# Fitting a nanobody to an acidic, partly greasy lipocalin surface

This site mixes two kinds of chemistry: its strands carry many glutamates, which are costly to bury without a partner, alongside valines and aromatic rings that favor nonpolar cover. The target is a lipocalin family protein from Carboxylicivirga, possibly a single domain, and the binder is a nanobody. All structures and outcomes here are model predictions, and none comes from experiment.

Target sequence: MKFRFLLSTLFIVAVLFSSCDKDDDGISVSKDELIGKWALVSATYTVNGVTESETDLNETITFNEDDTYSMSYDGFLEEEGQYSISGNKLTLTIGEGDEMEQGVMTITHFSDNSFTISASESEEFMGETFSVSFTSEYERVID

Starting nanobody: QVQLVESGGGLVQPGRSLRLSCAASGYGRNPILMAWYRQAPGKQRELVASIIKSGTAFYADSVKGRFTISRDNGKNTVYLQMNSLKPEDTAVYYCNVLFTNYWGQGTQVTVSS

This is the structural model for those sequences.
């Protein structure tokens, strides 16, 4: 069987599927700009054309200088891994060896104090397409 | 850390009903999208039904009107009510967090005269 991310964070990661890339819209984000702690403030997801908003927004993500990230929910650590950023693509990596999984997300908006990411995935099954996409907005946590 | 445990399978006659359960643990919150898949001997695994956190459900054409997926977010549990069972429903049924490789061990459903 194949690898997987923990879905407690609304991110969708499918190492076994072709990723859906969004058009490049001129956004380029450096690691230095991304470093810090960010709180989830908006999350929507679309499942087979049905769009819903997530109401449980107690998530934070922290990007560290050493290329690691962590996600916390309600103040408790939920997920850790490595990240990389190239242009408008954010890649999260969890696990090691044959259990390693990656997720690629597109940054669609970035400023000093907020960013928005999106990703999508689909699966073909018996001639039917089942698809999911999400859009999540984060705001920088100022200590 | 995520665990999925299916239960409720068995041997039944055509036209009877079964209810499957899938208990999920190791999440800090409820998974957004849960699914039931099935795999018959010698066949590819197929999506049977899926349900989002709000309760909105989706079904494969082969089970529409006969199967009902539901969830109890307080127990972090997903159910599959299978009515009017047919021999072609015979398979191992798996619970899954959709688009992931987190799977339970499966529960056997056998529909036979």

Numbering is sequential along each chain, without an antibody scheme. Mutations are always in the binder, and each mutant is compared with the parent sequence, the best design so far.

## Glu27, His28 and Gln29

In CDR1, glutamate goes in place of Tyr27, histidine in place of Gly28 and glutamine in place of Arg29. On the target, Tyr27 touches Leu6 and Leu7, Gly28's backbone hydrogen-bonds to Glu78, and Arg29 salt-bridges Glu59.

The mutant comes out behind in the prediction. His28 meets the target's Leu7 and Tyr73, but Gln29 loses steady contact and Glu27 sits near the target's Glu78. Poorer charge matching is a likely cause.

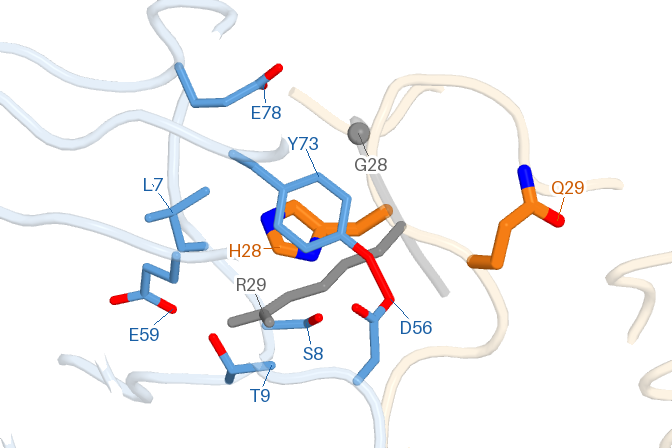
Gln29 and His28 near the target's Glu59, Tyr73 and Glu78, with old side chains gray, new ones orange and target residues blue. Throughout, dashed lines are the polar contacts of just the one model drawn; the description keeps to bonds found in a majority of the models.

## Ser28 and Arg53

Serine goes in place of Gly28, beside the target's Glu78, and arginine in place of CDR2's Lys53, which salt-bridges the target's Glu54.

The score is about level, and the parent sequence stays. Ser28 only grazes Glu78, while Arg53 keeps the bridge, suggesting that either cation serves. The binder's Arg29 loses its own bridge.

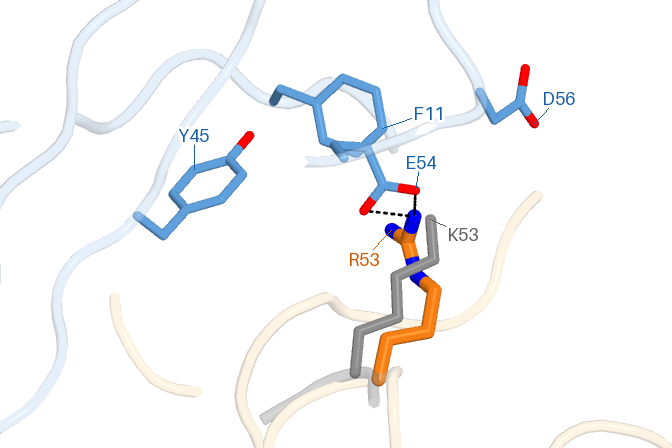
Arginine in place of Lys53, with the target's Tyr45, Glu54 and Asp56.

## Tyr32, Arg54 and Leu102

This mutant has tyrosine in place of Ile32, arginine in place of Ser54 and leucine in place of Tyr102. The originals contact the target's Tyr45, Glu52 and Arg4, respectively.

It is far inferior by the score. No reliable binding arrangement emerges, so contacts cannot explain the drop.

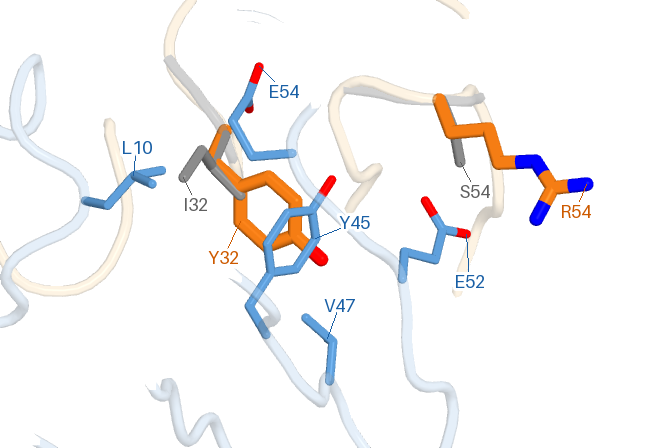
Tyr32 and Arg54 overlaid on the parent's pose, near the target's Tyr45 and Glu52.

## Ala32 and Asp101

Alanine goes in place of Ile32, which rests on the target's Tyr45, and aspartate in place of CDR3's Asn101, which touches the target's Lys2 and Phe3.

The prediction puts this pair far behind, with its placement uncertain. Alanine may be too small to cover Tyr45, though the aspartate could also matter.

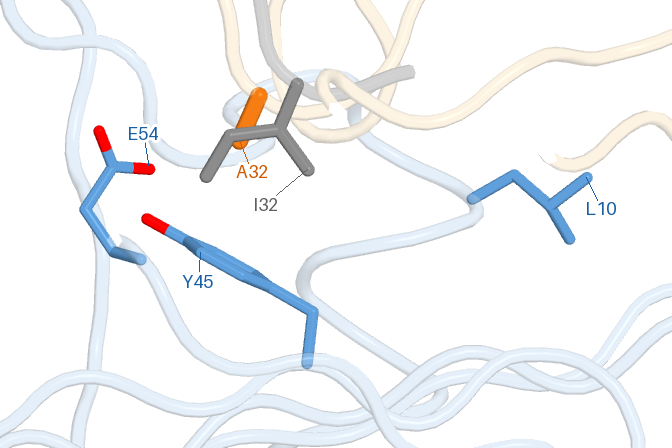
Alanine in place of Ile32, with the target's Leu10 and Tyr45.

## Thr29, Met53 and Asp58

Threonine goes in place of Arg29 and methionine in place of Lys53, both salt-bridging residues. Aspartate goes in place of Phe58, which covers the target's Val47, Val50 and Phe130.

By the score the mutant is greatly inferior, and the model cannot place it confidently. Removing two cations and putting an acid on a greasy patch plausibly suits this surface poorly.

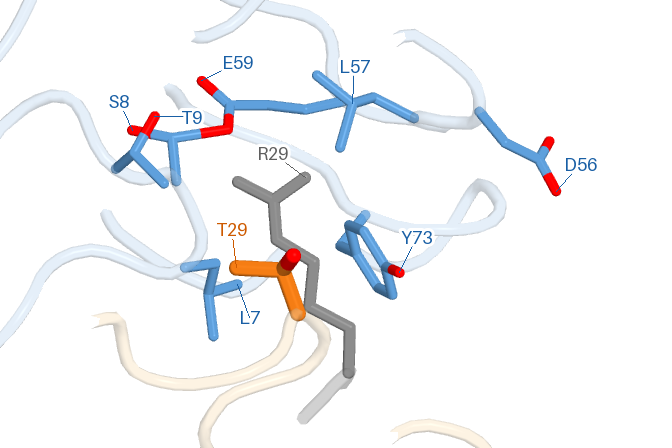
Threonine in place of Arg29, with the target's Ser8, Glu59 and Tyr73.

## His28, Leu54 and Asp102

Here histidine goes in place of Gly28, leucine in place of Ser54 and aspartate in place of Tyr102. The first two originals hydrogen-bond to the target's Glu78 and Glu52, and the third leans on its Arg4.

This mutant comes out ahead and becomes the parent sequence. His28 hydrogen-bonds to Glu78. Leu54 lies against Glu52 and Glu54, with a backbone hydrogen bond to Glu52, while Asp102 hardly reaches Arg4. The binder shifts, bringing its framework Tyr37 and Arg45 onto the target's Met126. The added packing may help, but no single mutation can be credited.

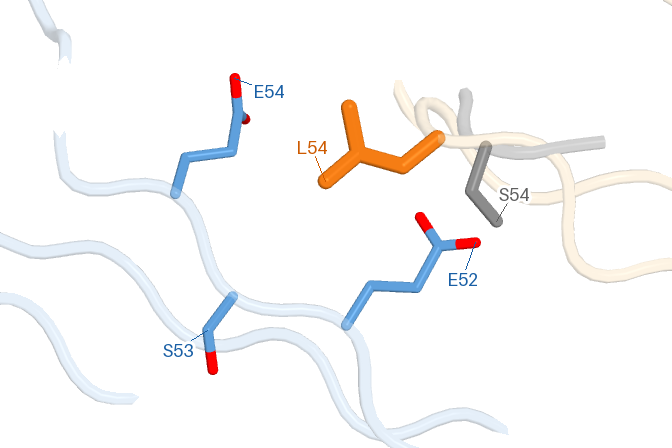
Leucine in place of Ser54, with the target's Glu52, Ser53 and Glu54.

## Met54 and Tyr58

Methionine goes in place of Leu54, over the target's Glu52 and Glu54, and tyrosine in place of Phe58, over its Val47 and Val50.

The result falls far behind in the prediction. Met54 keeps leucine's contacts, but Tyr58 holds none steadily, suggesting that the hydroxyl suits the valine patch poorly.

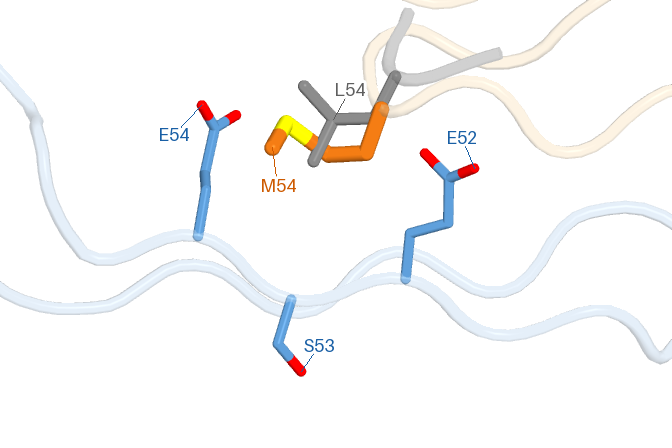
Methionine in place of Leu54, with the target's Glu52 and Glu54.

## Tyr32 and Asn54

Tyrosine goes in place of Ile32, now touching the target's Leu7 and Tyr45, and asparagine in place of Leu54, against its Glu52 and Glu54.

This combination is much inferior by the score. Tyr32 keeps Tyr45 and Asn54 hydrogen-bonds to Glu52, but Leu7 and Glu54 drop away. The binder also moves off the target's Met126, so lost packing probably contributes.

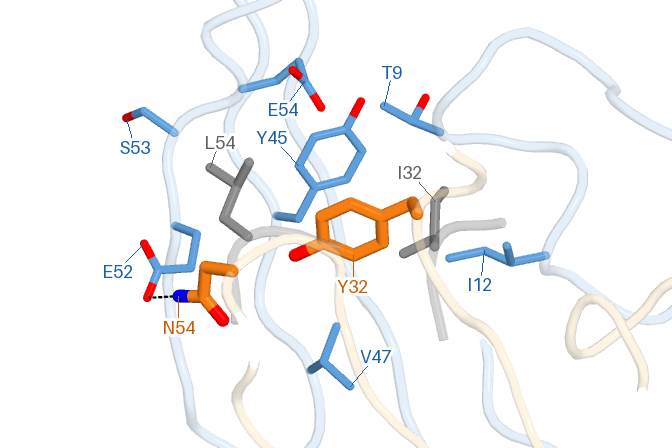
Tyr32 and Asn54 with the target's Tyr45, Glu52 and Glu54.

## Tyr32 and Tyr58

Tyrosine goes in place of both Ile32, on the target's Leu7 and Tyr45, and Phe58, on its Val47 and Val50.

In the prediction the mutant lands far behind. Tyr32 gains a backbone hydrogen bond to the target's Leu7, and Tyr58 bonds to its Glu128 and touches Phe130. These gains apparently cannot repay Tyr58's departure from the valines and the framework's from Met126.

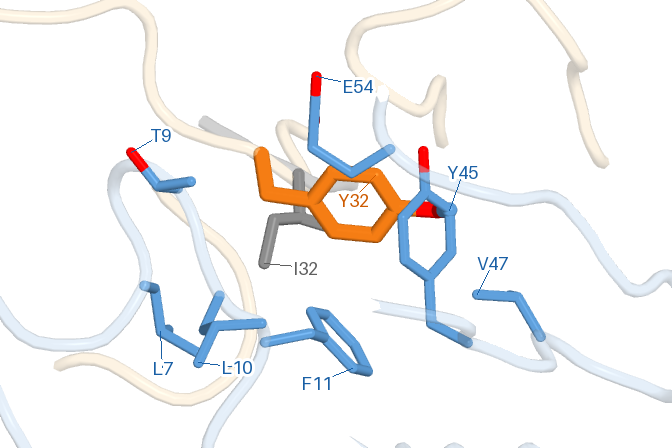
Tyrosine in place of Ile32, with the target's Leu7, Leu10 and Tyr45.

## Glu27 and Ser31

Glutamate goes in place of Tyr27 and serine in place of Pro31, which merely brush the target's Arg4 and Ser8.

The mutant is inferior by the score. Neither new residue gains a contact, and the binder shifts, separating its His28 from the target's Glu78. The originals may help shape CDR1.

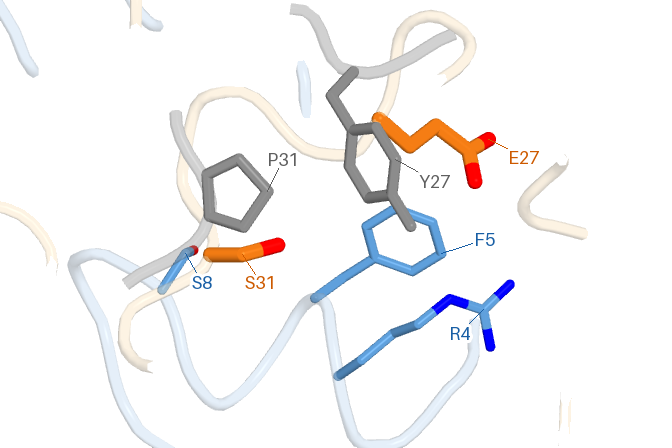
Glu27 and Ser31 with the target's Arg4, Phe5 and Ser8.

## Ile30 and Tyr58

Isoleucine goes in place of Asn30, which has no steady partner, and tyrosine in place of Phe58, on the target's Val47 and Val50.

The pair comes out behind in the prediction. Ile30 finds no partner either, and Tyr58 only skims the target's Asn48 and Glu128. Lost valine packing again seems the likely cost.

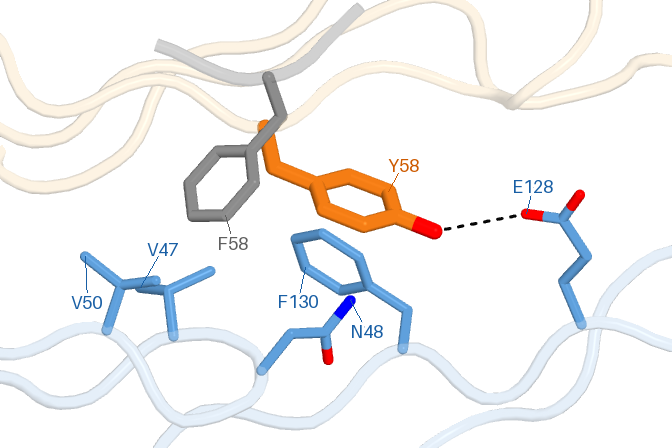
Tyrosine in place of Phe58, with the target's Val47, Val50 and Glu128.

## Leu27, Ser28 and His102

Leucine goes in place of Tyr27 and histidine in place of Asp102, both barely reaching the target's Arg4. Serine goes in place of His28, which hydrogen-bonds to the target's Glu78.

The score marks this mutant as inferior. None of the new residues makes more than a glancing contact, and losing the Glu78 bond may be part of the reason.

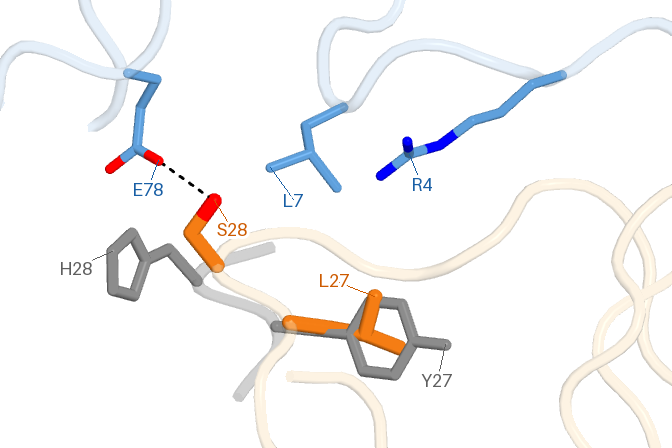
Ser28 and Leu27 with the target's Arg4, Leu7 and Glu78.

## Val31, Val52 and Phe54

Valine goes in place of both Pro31 and Ile52, and phenylalanine in place of Leu54. On the target, Pro31 grazes Ser8, Ile52 touches Val47 and Glu52, and Leu54 covers Glu52 and Glu54.

The mutant trails far behind in the prediction. Without a dependable model of the complex, the cause stays open.

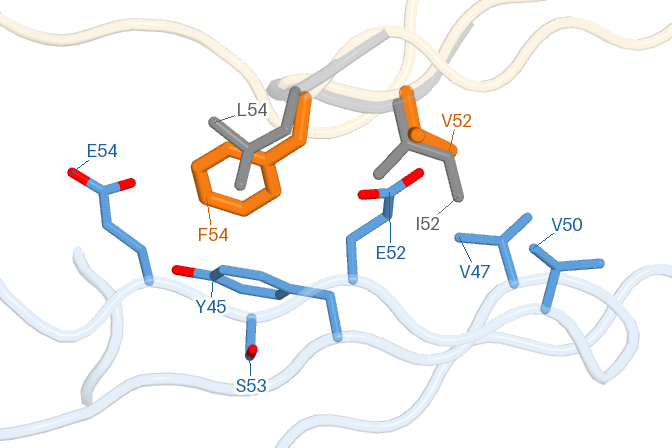
Phe54 and Val52 with the target's Val47, Glu52 and Glu54.

## Phe52 and Ile56

Phenylalanine goes in place of Ile52, on the target's Val47 and Glu52. Isoleucine goes in place of Thr56, which touches the target's Val50 and hydrogen-bonds to its Glu52 through both backbone and side chain.

Superior by the score, this mutant becomes the parent sequence. Phe52 spans the target's Tyr45, Val47, Val50 and Glu52. Ile56 keeps the backbone bond, and the binder's Lys53 gains one to Glu52. Broader nonpolar cover probably outweighs the lost hydroxyl, though the two mutations are not separated.

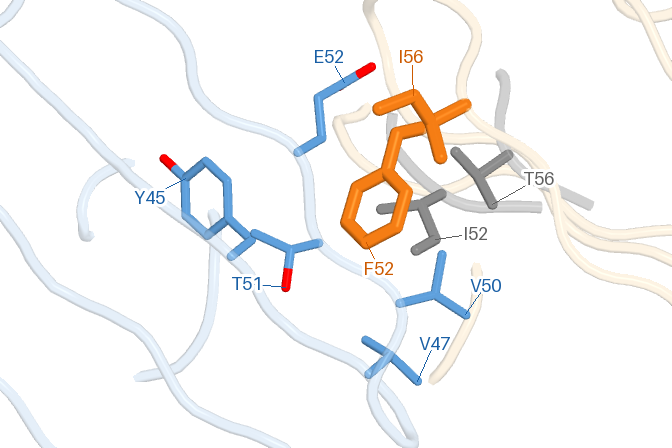
Phe52 and Ile56 with the target's Tyr45, Val47, Val50 and Glu52.

## Met32 and Leu55

Methionine goes in place of Ile32, now against the target's Leu10 and Tyr45, and leucine in place of Gly55, whose backbone bonds to the target's Glu52.

The outcome is far inferior by the score, with no trustworthy placement. Leucine might distort the CDR2 turn, or methionine might fit less snugly.

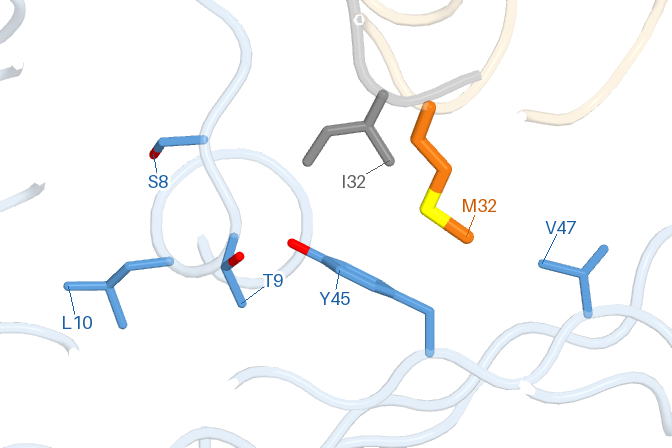
Methionine in place of Ile32, with the target's Leu10 and Tyr45.

## Leu29 and Trp100

Leucine goes in place of Arg29, which salt-bridges the target's Glu59 and hydrogen-bonds to its Ser8 backbone. Tryptophan goes in place of Thr100, which touches the target's Phe5.

This mutant comes out far behind in the prediction. Leu29 meets the target's Leu7, Ser8 and Tyr73, and Trp100 its Lys2 and Leu7. That packing seems a poor trade for arginine's polar bonds.

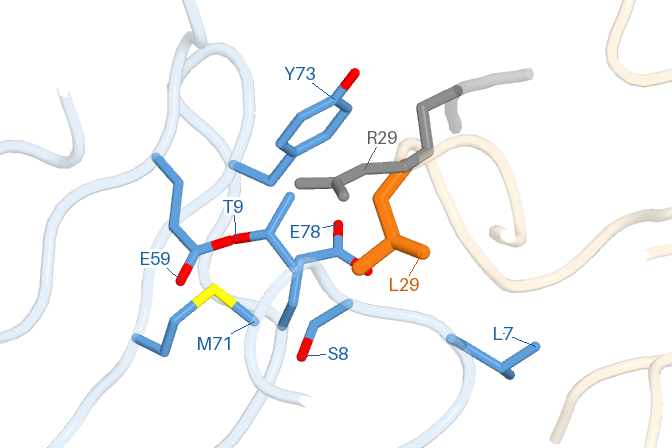
Leucine in place of Arg29, with the target's Ser8, Glu59 and Tyr73.

## Leu32, His53 and Ile100

Leucine goes in place of Ile32, histidine in place of Lys53 and isoleucine in place of Thr100. On the target, Ile32 touches Leu10 and Tyr45, Lys53 salt-bridges Glu54, and Thr100 meets Phe5.

By the score it is far inferior, and its position is unresolved. Mostly neutral histidine may forfeit the bridge, but no contacts confirm this.

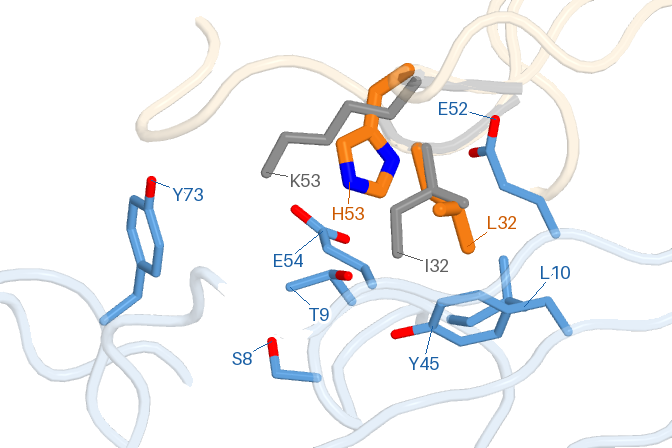
Leu32 and His53 overlaid on the parent's pose, near the target's Tyr45 and Glu54.

## What the target asks of a binder

The best design carries His28, Phe52, Leu54, Ile56 and Asp102. It comes out far ahead of the start in the prediction, with a moderately confident interface.

Final nanobody: QVQLVESGGGLVQPGRSLRLSCAASGYHRNPILMAWYRQAPGKQRELVASIFKLGIAFYADSVKGRFTISRDNGKNTVYLQMNSLKPEDTAVYYCNVLFTNDWGQGTQVTVSS

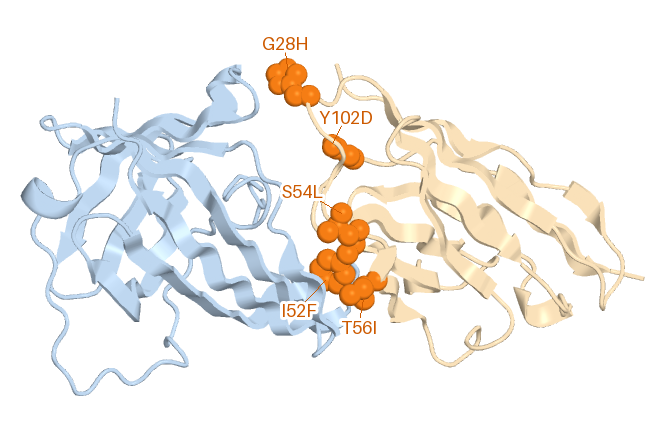
The final complex, target pale blue and binder pale orange, with side chains that differ from the start as orange spheres.

The predictions favor polar partners for the target's acids: binder Arg29 for Glu59, a cation at 53 for Glu54, and His28 for Glu78. The CDR2 backbone from 53 to 56 holds the target's Glu52, with nonpolar side chains at 54 and 56 packed against it.

They also favor nonpolar cover, with binder Ile32 on the target's Leu10 and Tyr45, and Phe52 and Phe58 on its Val47 and Val50. The binder's Phe99, never varied, sits among the target's Phe125, Phe130 and Val132, while framework residues cover Met126.

Mutations always came in combination, so the warnings are inferences. The predictions argue against replacing Ile32, removing the positive charge at 29 or 53, placing glutamate at 27, and putting a polar group at 58, even tyrosine's single hydroxyl.